The target is steroid delta-isomerase from Pseudomonadota, a bacterial enzyme that shifts a double bond within steroids.

Target sequence: MSAQTPERLCTLFTECFGAGDLDALVALYEDQAVLLPQPGHMARGRVAIRASLAAFLAMKGSFRMSPPRVIQGDGIALLFADWTLDAVGPDGSSINLAGQTTDVARRQPDGRWLYAIDSPFGVAGIG

The site is an exposed strand edge, whose backbone can pair with another strand, together with neighbouring loops and helices that supply largely nonpolar surface. The binder is a 69-residue minibinder.

Starting sequence: SNRITIRPVPAPRRRPAENGAADPDGYEWVLGPEWVVNIEDPDGRRVVLRYPPEVPPPEVIERALAYRF

Folding the sequences together gives this model.
């Protein structure tokens, strides 16, 4: 699967995350992309991004993301979306983790869109 | 079983004032990111916990699950 629009990239992320398909998730990122998995931390490149995504998947939660607001330039886009990750702990407690992601997507030479920067906590994640 | 919500939010926190034009103890309020965790138990007891942004989300979750009223 490949994203022919920046909006489709967010849809694919949600689908791949729901399927627990870590390989497919990592494939949505540029080779030298950065992911900010928590405030003050940066995962650069596929190896680090894979580790960060694996940690989120390990929650075994239900992930939802709003349709993004998109500001698109020539071959580059800013994406803003709200997301939630809902899980149930071993004692039956409900856990709701949520954020407002701010992302940069870039169009590749073959026309598909990939994440260049993924900041799932937006401005709060830069610190 | 509790209800736990976790948000990384800008929150008022204190730091040493650079100019001393702050509250009486030499500190000033700033907004900085932190994890804000709301926990409610089945009896309706509630607590708000705050963690520094350096705590990774899996550890925030573990601490929230371990909390006892």

At the outset, the binder's first strand runs alongside target Ser94 to Ala98. Its helix lies against target Gln38, Met59 and Ile95, and its second strand reaches target Pro39 and Phe121. All structures and binding outcomes here come from a computer model and are not measurements. Each variant makes one swap in the current lead, the best design up to that point, and is compared with it.

What happens when the swap is proline 58 to leucine, near the beginning of the binder's helix?

Result: Predicted binding is stronger, and this variant becomes the current lead. Pro58 has no lasting contact with the target, whereas Leu58 reaches Ala55 and Met59 on a target helix. Leucine suits those nonpolar neighbours, although the benefit could also come from relieving proline's restriction on the backbone.

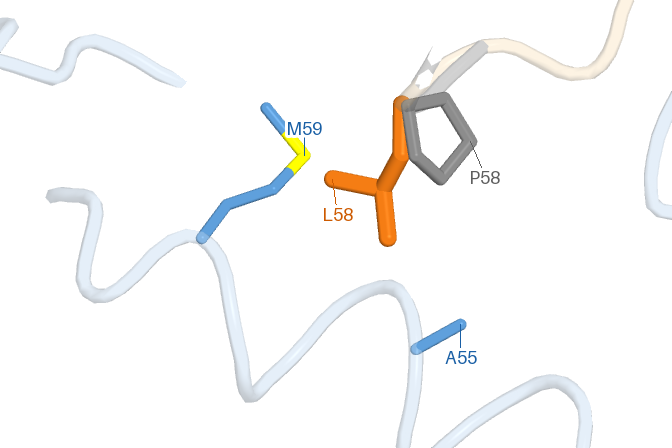
Proline 58 to leucine beside target Ala55 and Met59, with the old side chain gray, the new one orange and the target's residues blue. Dashes in these pictures mark polar contacts in a single prediction; some don't hold up in repeat predictions, and the text doesn't count them.

How does isoleucine 6 to threonine, in the binder's first strand, fare?

Result: The variant is far less likely to bind, by the model, so Ile6 stays. Isoleucine rests against target Leu97 while its backbone hydrogen-bonds to that of target Asn96. With threonine, the model cannot place the binder reliably. A smaller, more polar side chain probably gives the strand pairing too little hydrophobic support.

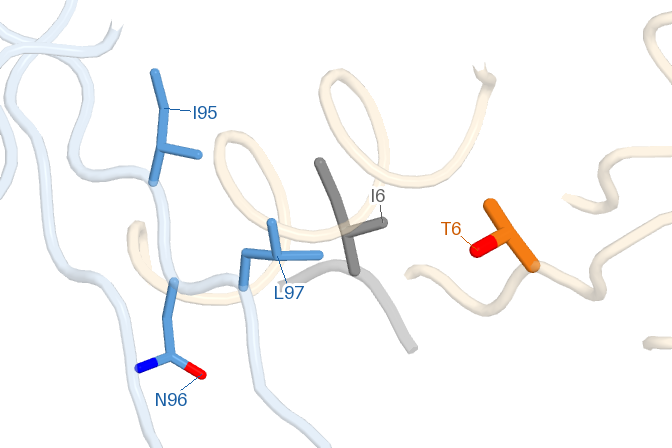
Isoleucine 6 to threonine, laid onto the earlier design's pose, with target Ile95, Asn96 and Leu97.

What follows from phenylalanine 69 to leucine, at the binder's C-terminus?

Result: Predicted binding is about the same, and the swap is not kept. Neither side chain engages the target steadily. Elsewhere, binder Pro33 loses touch with target Gly127, apparently at little cost.

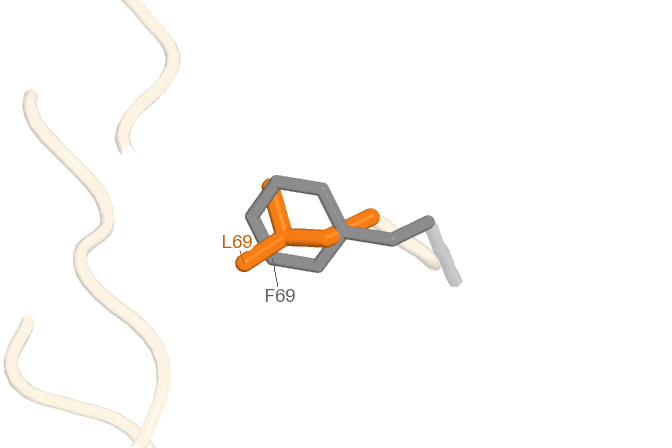
Phenylalanine 69 to leucine, with no target residue near enough to draw.

What is the effect of arginine 7 to asparagine, in the binder's first strand?

Result: Predicted binding is weaker, and Arg7 remains. Arginine hydrogen-bonds to target Asn96, including its backbone, and lies against target Ala98. Asparagine loses those bonds and only grazes Ala98. It can donate hydrogen bonds too, but is probably too short to reach the same partners.

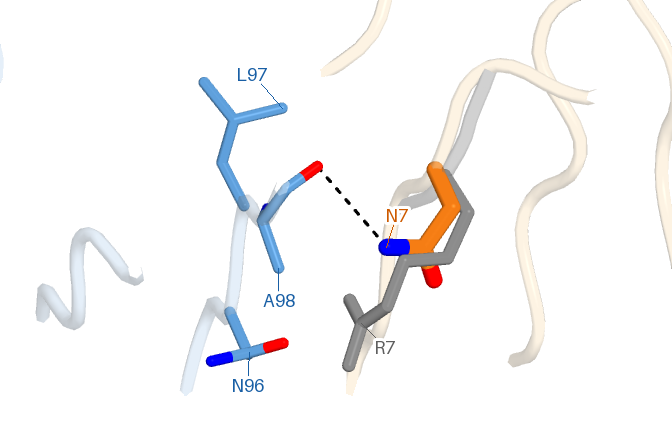
Arginine 7 to asparagine, with target Asn96, Leu97 and Ala98.

Farther along that strand, what does proline 10 to leucine do?

Result: By the model, this variant is more likely to bind, so Leu10 joins Leu58 in the current lead. Proline touches target Ala124, while leucine covers both Val123 and Ala124. The longer side chain plausibly buries more of this nonpolar helical patch, and leucine also fits strand geometry more readily.

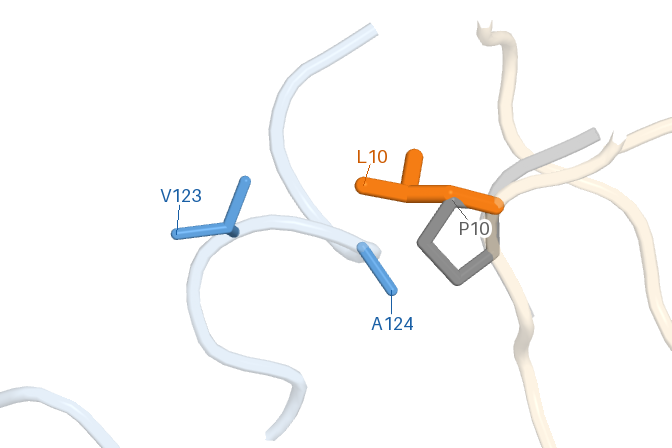
Proline 10 to leucine, with target Val123 and Ala124.

How does the binder respond to isoleucine 6 to glycine, in its first strand?

Result: Predicted binding is much weaker, and the current lead stands. Ile6 provides contact with target Leu97 and backbone pairing with target Asn96, but the glycine variant has no dependable binding arrangement. Glycine removes the side chain and loosens the backbone, and either could undermine the pairing.

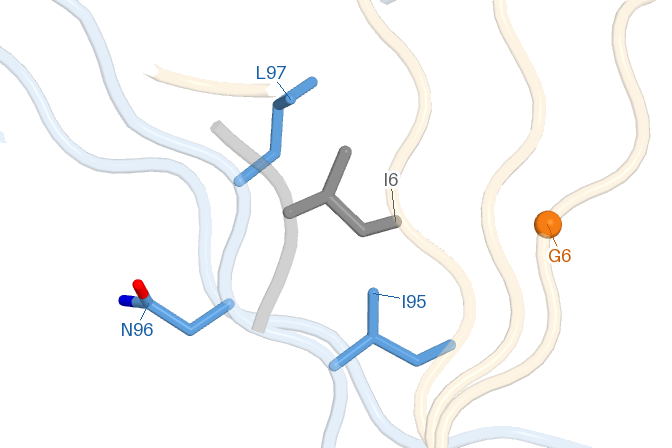
Isoleucine 6 to glycine, laid onto the earlier design's pose, with target Ile95, Asn96 and Leu97.

What comes of leucine 58 to proline, in the binder's helix?

Result: The model finds this variant less likely to bind, so Leu58 is retained. Restoring proline removes the contacts with target Ala55 and Met59. The preference for leucine over proline here therefore holds with Leu10 present as well.

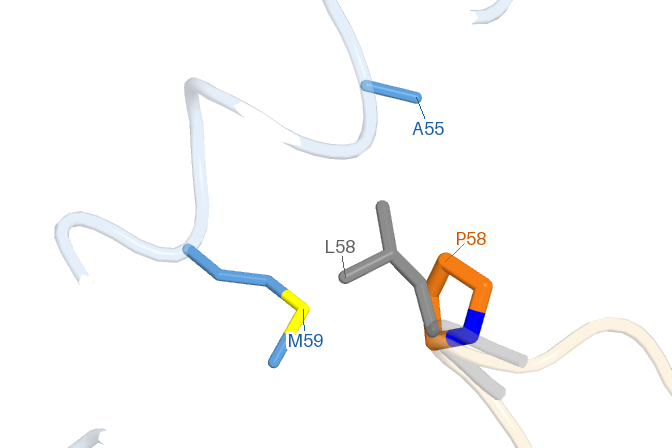
Leucine 58 to proline, with target Ala55 and Met59.

At the binder's N-terminus, how does serine 1 to proline compare?

Result: Predicted binding is essentially unchanged, and Ser1 stays. Both residues sit against target Gly92, which suggests that this contact needs neither serine's hydroxyl nor proline's ring in particular.

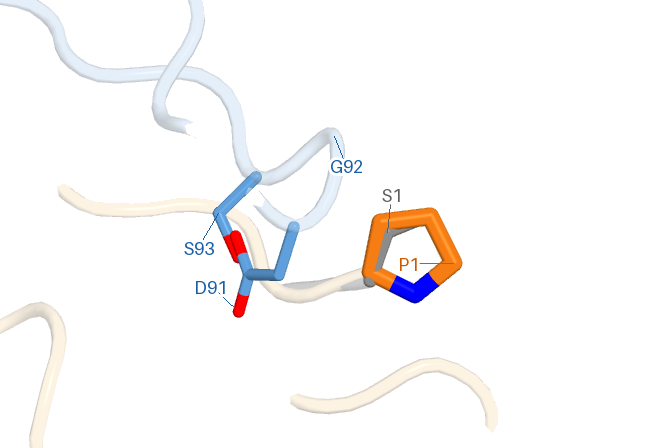
Serine 1 to proline, with target Asp91, Gly92 and Ser93.

What about proline 56 to valine, in the loop just before the binder's helix?

Result: The swap weakens predicted binding and is dropped. Proline only brushes target Gln38 and valine makes fuller contact with it, so the contacts do not explain the loss. One possibility is that proline's rigidity helps shape the approach to the helix.

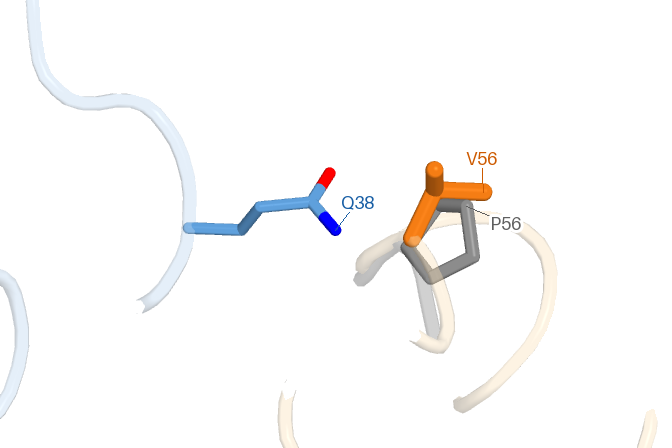
Proline 56 to valine, with target Gln38.

How does leucine 58 to lysine, in the binder's helix, turn out?

Result: The variant is about as likely to bind, by the model, and the current lead keeps Leu58. Lysine gives up steady contact with target Ala55 and Met59 without an evident penalty. Leucine's advantage over proline may therefore owe more to the backbone than to those contacts, since leucine and lysine both suit a helix.

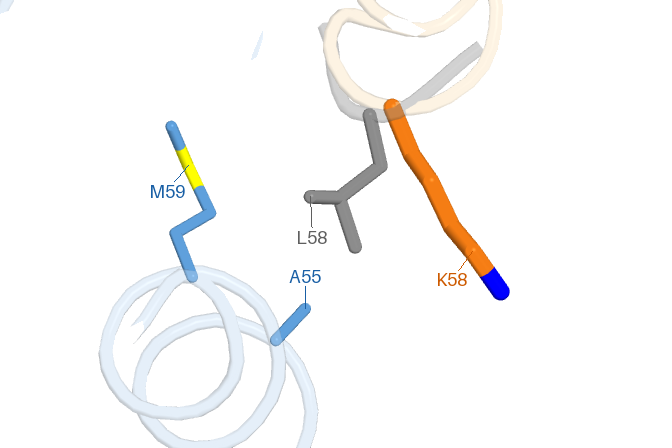
Leucine 58 to lysine, with target Ala55 and Met59.

What does isoleucine 4 to tyrosine do in the binder's first strand?

Result: Predicted binding is weaker, so Ile4 remains. Tyrosine preserves the backbone bonds to target Ser94 and Asn96 and the contact with Ile95, and it also touches target Ser93. Binder Ser1 gains a hydrogen bond to the backbone of target Asp91, but binder Asn2 loses its bond to Ser93 and binder Leu65 parts from target Gly89. The bulky ring seems to displace its neighbours.

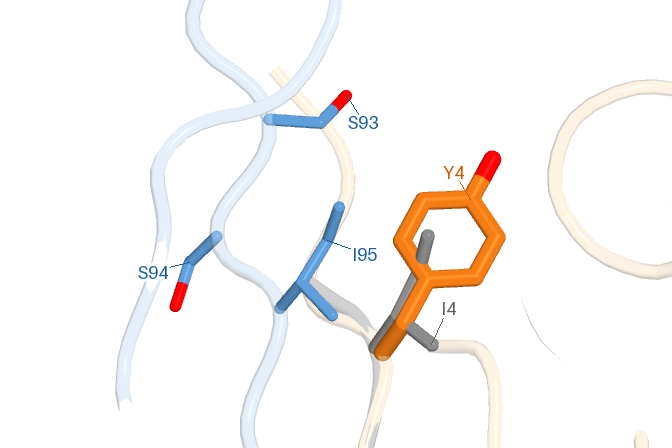
Isoleucine 4 to tyrosine, with target Ser93, Ser94 and Ile95.

With Leu10 and Leu58 in the binder, what is the outcome of isoleucine 6 to threonine?

Result: Predicted binding is far weaker, and the swap is discarded. In place of isoleucine's contact with target Leu97 and backbone bond to target Asn96, there is again no trustworthy placement. Threonine branches much as isoleucine does, so branching alone appears insufficient without the nonpolar bulk.

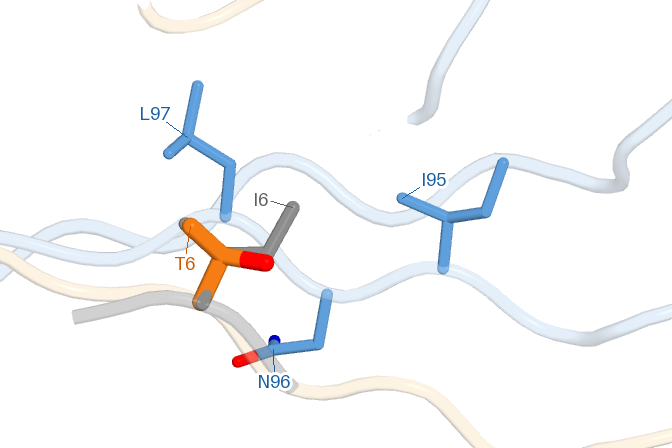
Isoleucine 6 to threonine, with target Ile95, Asn96 and Leu97.

In the binder's opening loop, what follows from asparagine 2 to glutamate?

Result: This variant is less likely to bind, by the model, and Asn2 stays. The backbone bonds to target Ser93 and Ser94 survive, but glutamate brings a negative charge close to target Asp91. Repulsion is a likely cause, and binder Leu65 also loses contact with target Gly89.

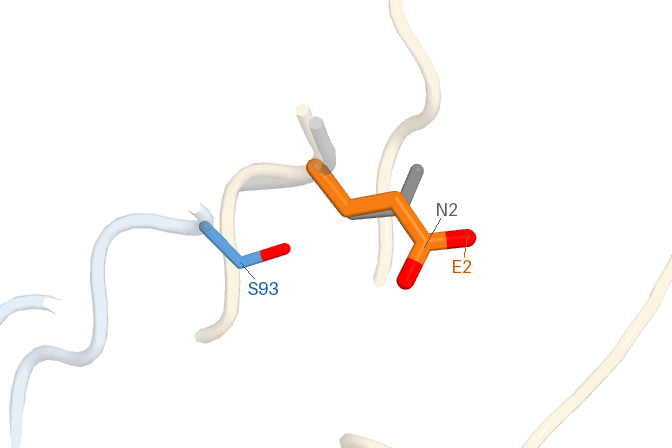
Asparagine 2 to glutamate, with target Ser93.

At the same binder position, how does asparagine 2 to serine fare?

Result: Predicted binding holds level, leaving the current lead as it is. Serine makes the same backbone bonds to target Ser93 and Ser94. That either neutral residue serves supports the idea that glutamate's charge is the difficulty.

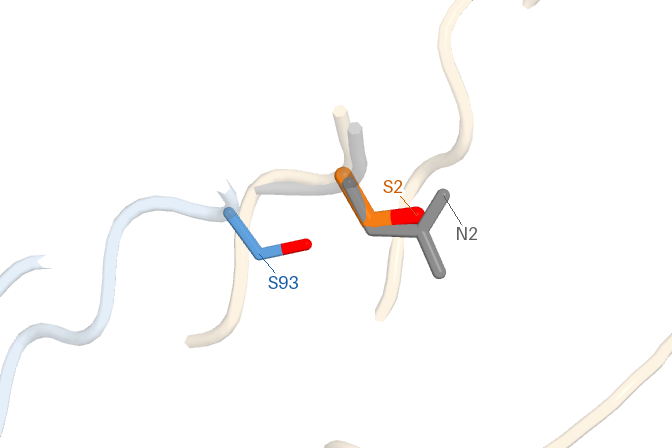
Asparagine 2 to serine, with target Ser93.

What is the effect of proline 57 to alanine, at the start of the binder's helix?

Result: Binding is predicted to be weaker, so Pro57 is kept. Its ring nestles against target Gln38, which alanine hardly reaches. Binder Glu54 also loses its backbone bond to Gln38, while binder Pro8 and Leu65 separate from target Ala124 and Gly89, respectively. Such scattered losses suggest that this proline helps seat the whole binder.

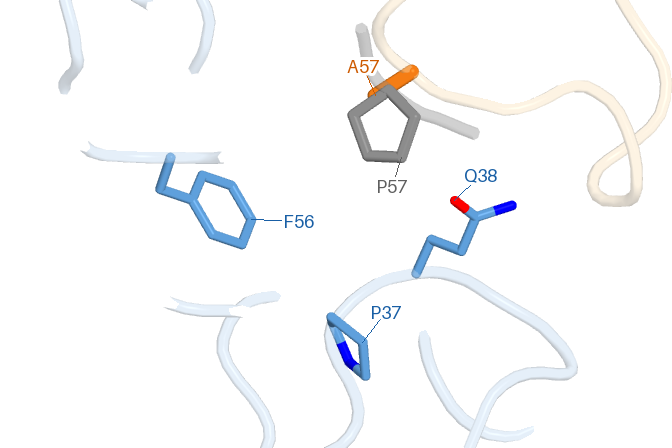
Proline 57 to alanine, with target Pro37, Gln38 and Phe56.

Later in the binder's helix, what does leucine 65 to phenylalanine do?

Result: The model makes this variant far less likely to bind, and Leu65 remains. Phenylalanine keeps leucine's contacts with target Gly89 and Ile95 and adds target Ser93, while binder Ile6 gains contact with Ile95. These additions do not account for the large drop, though the rigid ring may fit poorly in a space that accommodates leucine.

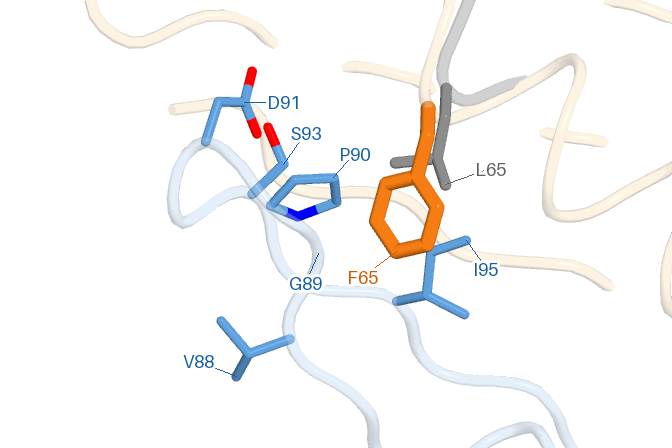
Leucine 65 to phenylalanine, with target residues including Gly89, Ser93 and Ile95.

How does arginine 7 to asparagine compare now that the binder's first strand carries Leu10?

Result: Predicted binding is much weaker, and Arg7 stays. The hydrogen bonds to target Asn96 disappear, and only a glancing contact with target Ala98 is left. This time binder Leu65 also loses target Gly89, which may contribute to the larger penalty.

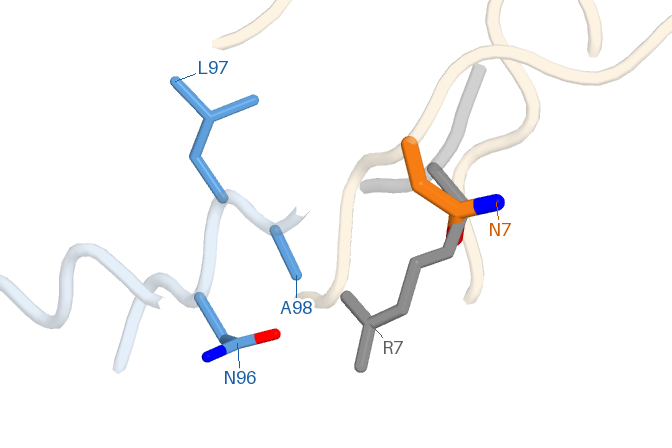
Arginine 7 to asparagine, with target Asn96, Leu97 and Ala98.

What comes of proline 8 to leucine, in the binder's first strand?

Result: Predicted binding is stronger, and Leu8 is carried into the current lead. Leucine retains proline's contacts with target Phe121 and Ala124 and extends to target Pro39, which binder Trp35 no longer touches. It probably fills this nonpolar patch more fully, and removing proline may also ease the strand's geometry.

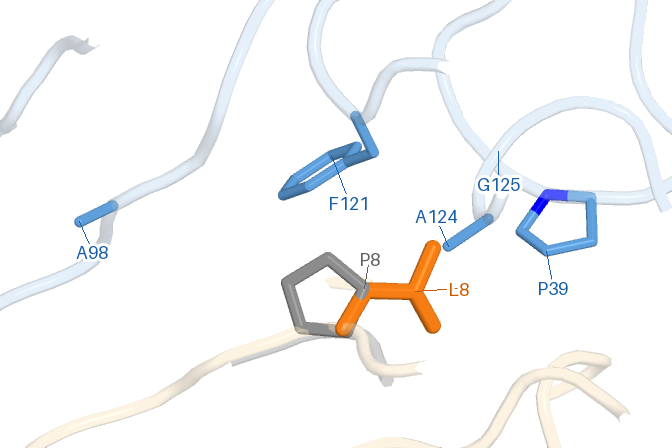
Proline 8 to leucine, with target residues including Pro39, Phe121 and Ala124.

In the same strand, what happens with isoleucine 4 to leucine?

Result: There is no appreciable change in predicted binding, so Ile4 is retained. Leucine keeps the backbone bonds to target Ser94 and Asn96 but loses the contact with target Ile95. The pairing seems to matter more here than that particular side-chain contact.

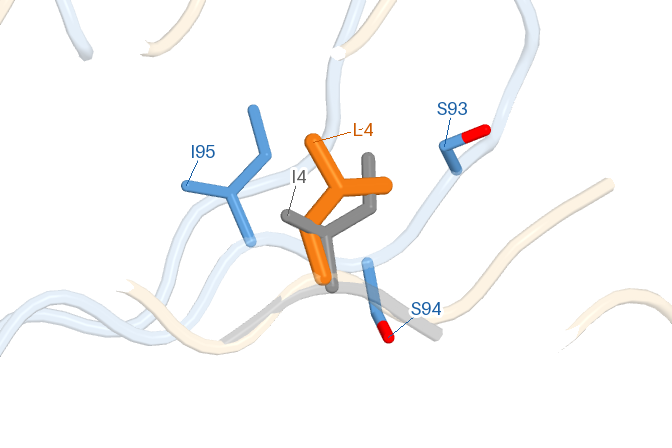
Isoleucine 4 to leucine, with target Ser93, Ser94 and Ile95.

The best design overall combines proline 8 to leucine, proline 10 to leucine and proline 58 to leucine. Its predicted binding is far stronger than that of the starting design, and the model is confident of its interface.

Final sequence: SNRITIRLVLAPRRRPAENGAADPDGYEWVLGPEWVVNIEDPDGRRVVLRYPPEVPPLEVIERALAYRF

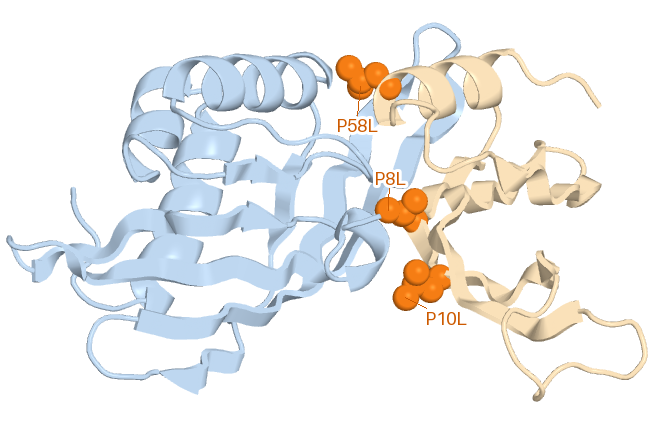
The whole final complex, with the target pale blue, the binder pale orange and the side chains that differ from the start as orange spheres.

Against this target, the predictions favor a binder whose backbone at positions 2, 4 and 6 pairs with target Ser94, Asn96 and Ala98. They support that pairing with a substantial hydrophobic side chain at binder position 6, isoleucine against target Leu97, and a long hydrogen-bond donor at position 7, arginine reaching target Asn96. At binder positions 8 and 10 they prefer leucine to proline, facing the nonpolar patch around target Pro39, Phe121 and Ala124. Position 4 accepts isoleucine or leucine, and position 2 accepts neutral asparagine or serine.

In and around the binder's helix, the predictions favor keeping Pro56, Pro57 against target Gln38, and Leu65 against target Gly89 and Ile95. Binder Ile61 also meets target Met59 and Ile95, though no variant tests it. Position 58 does about equally well with leucine or lysine and less well with proline, so each proline has to be judged in its own setting.

The choices to avoid in the binder, by the model, are a small or polar residue at position 6, a short one at 7, a negative charge at 2 near target Asp91, and aromatic rings at 4 or 65, where extra contacts come with weaker predicted binding.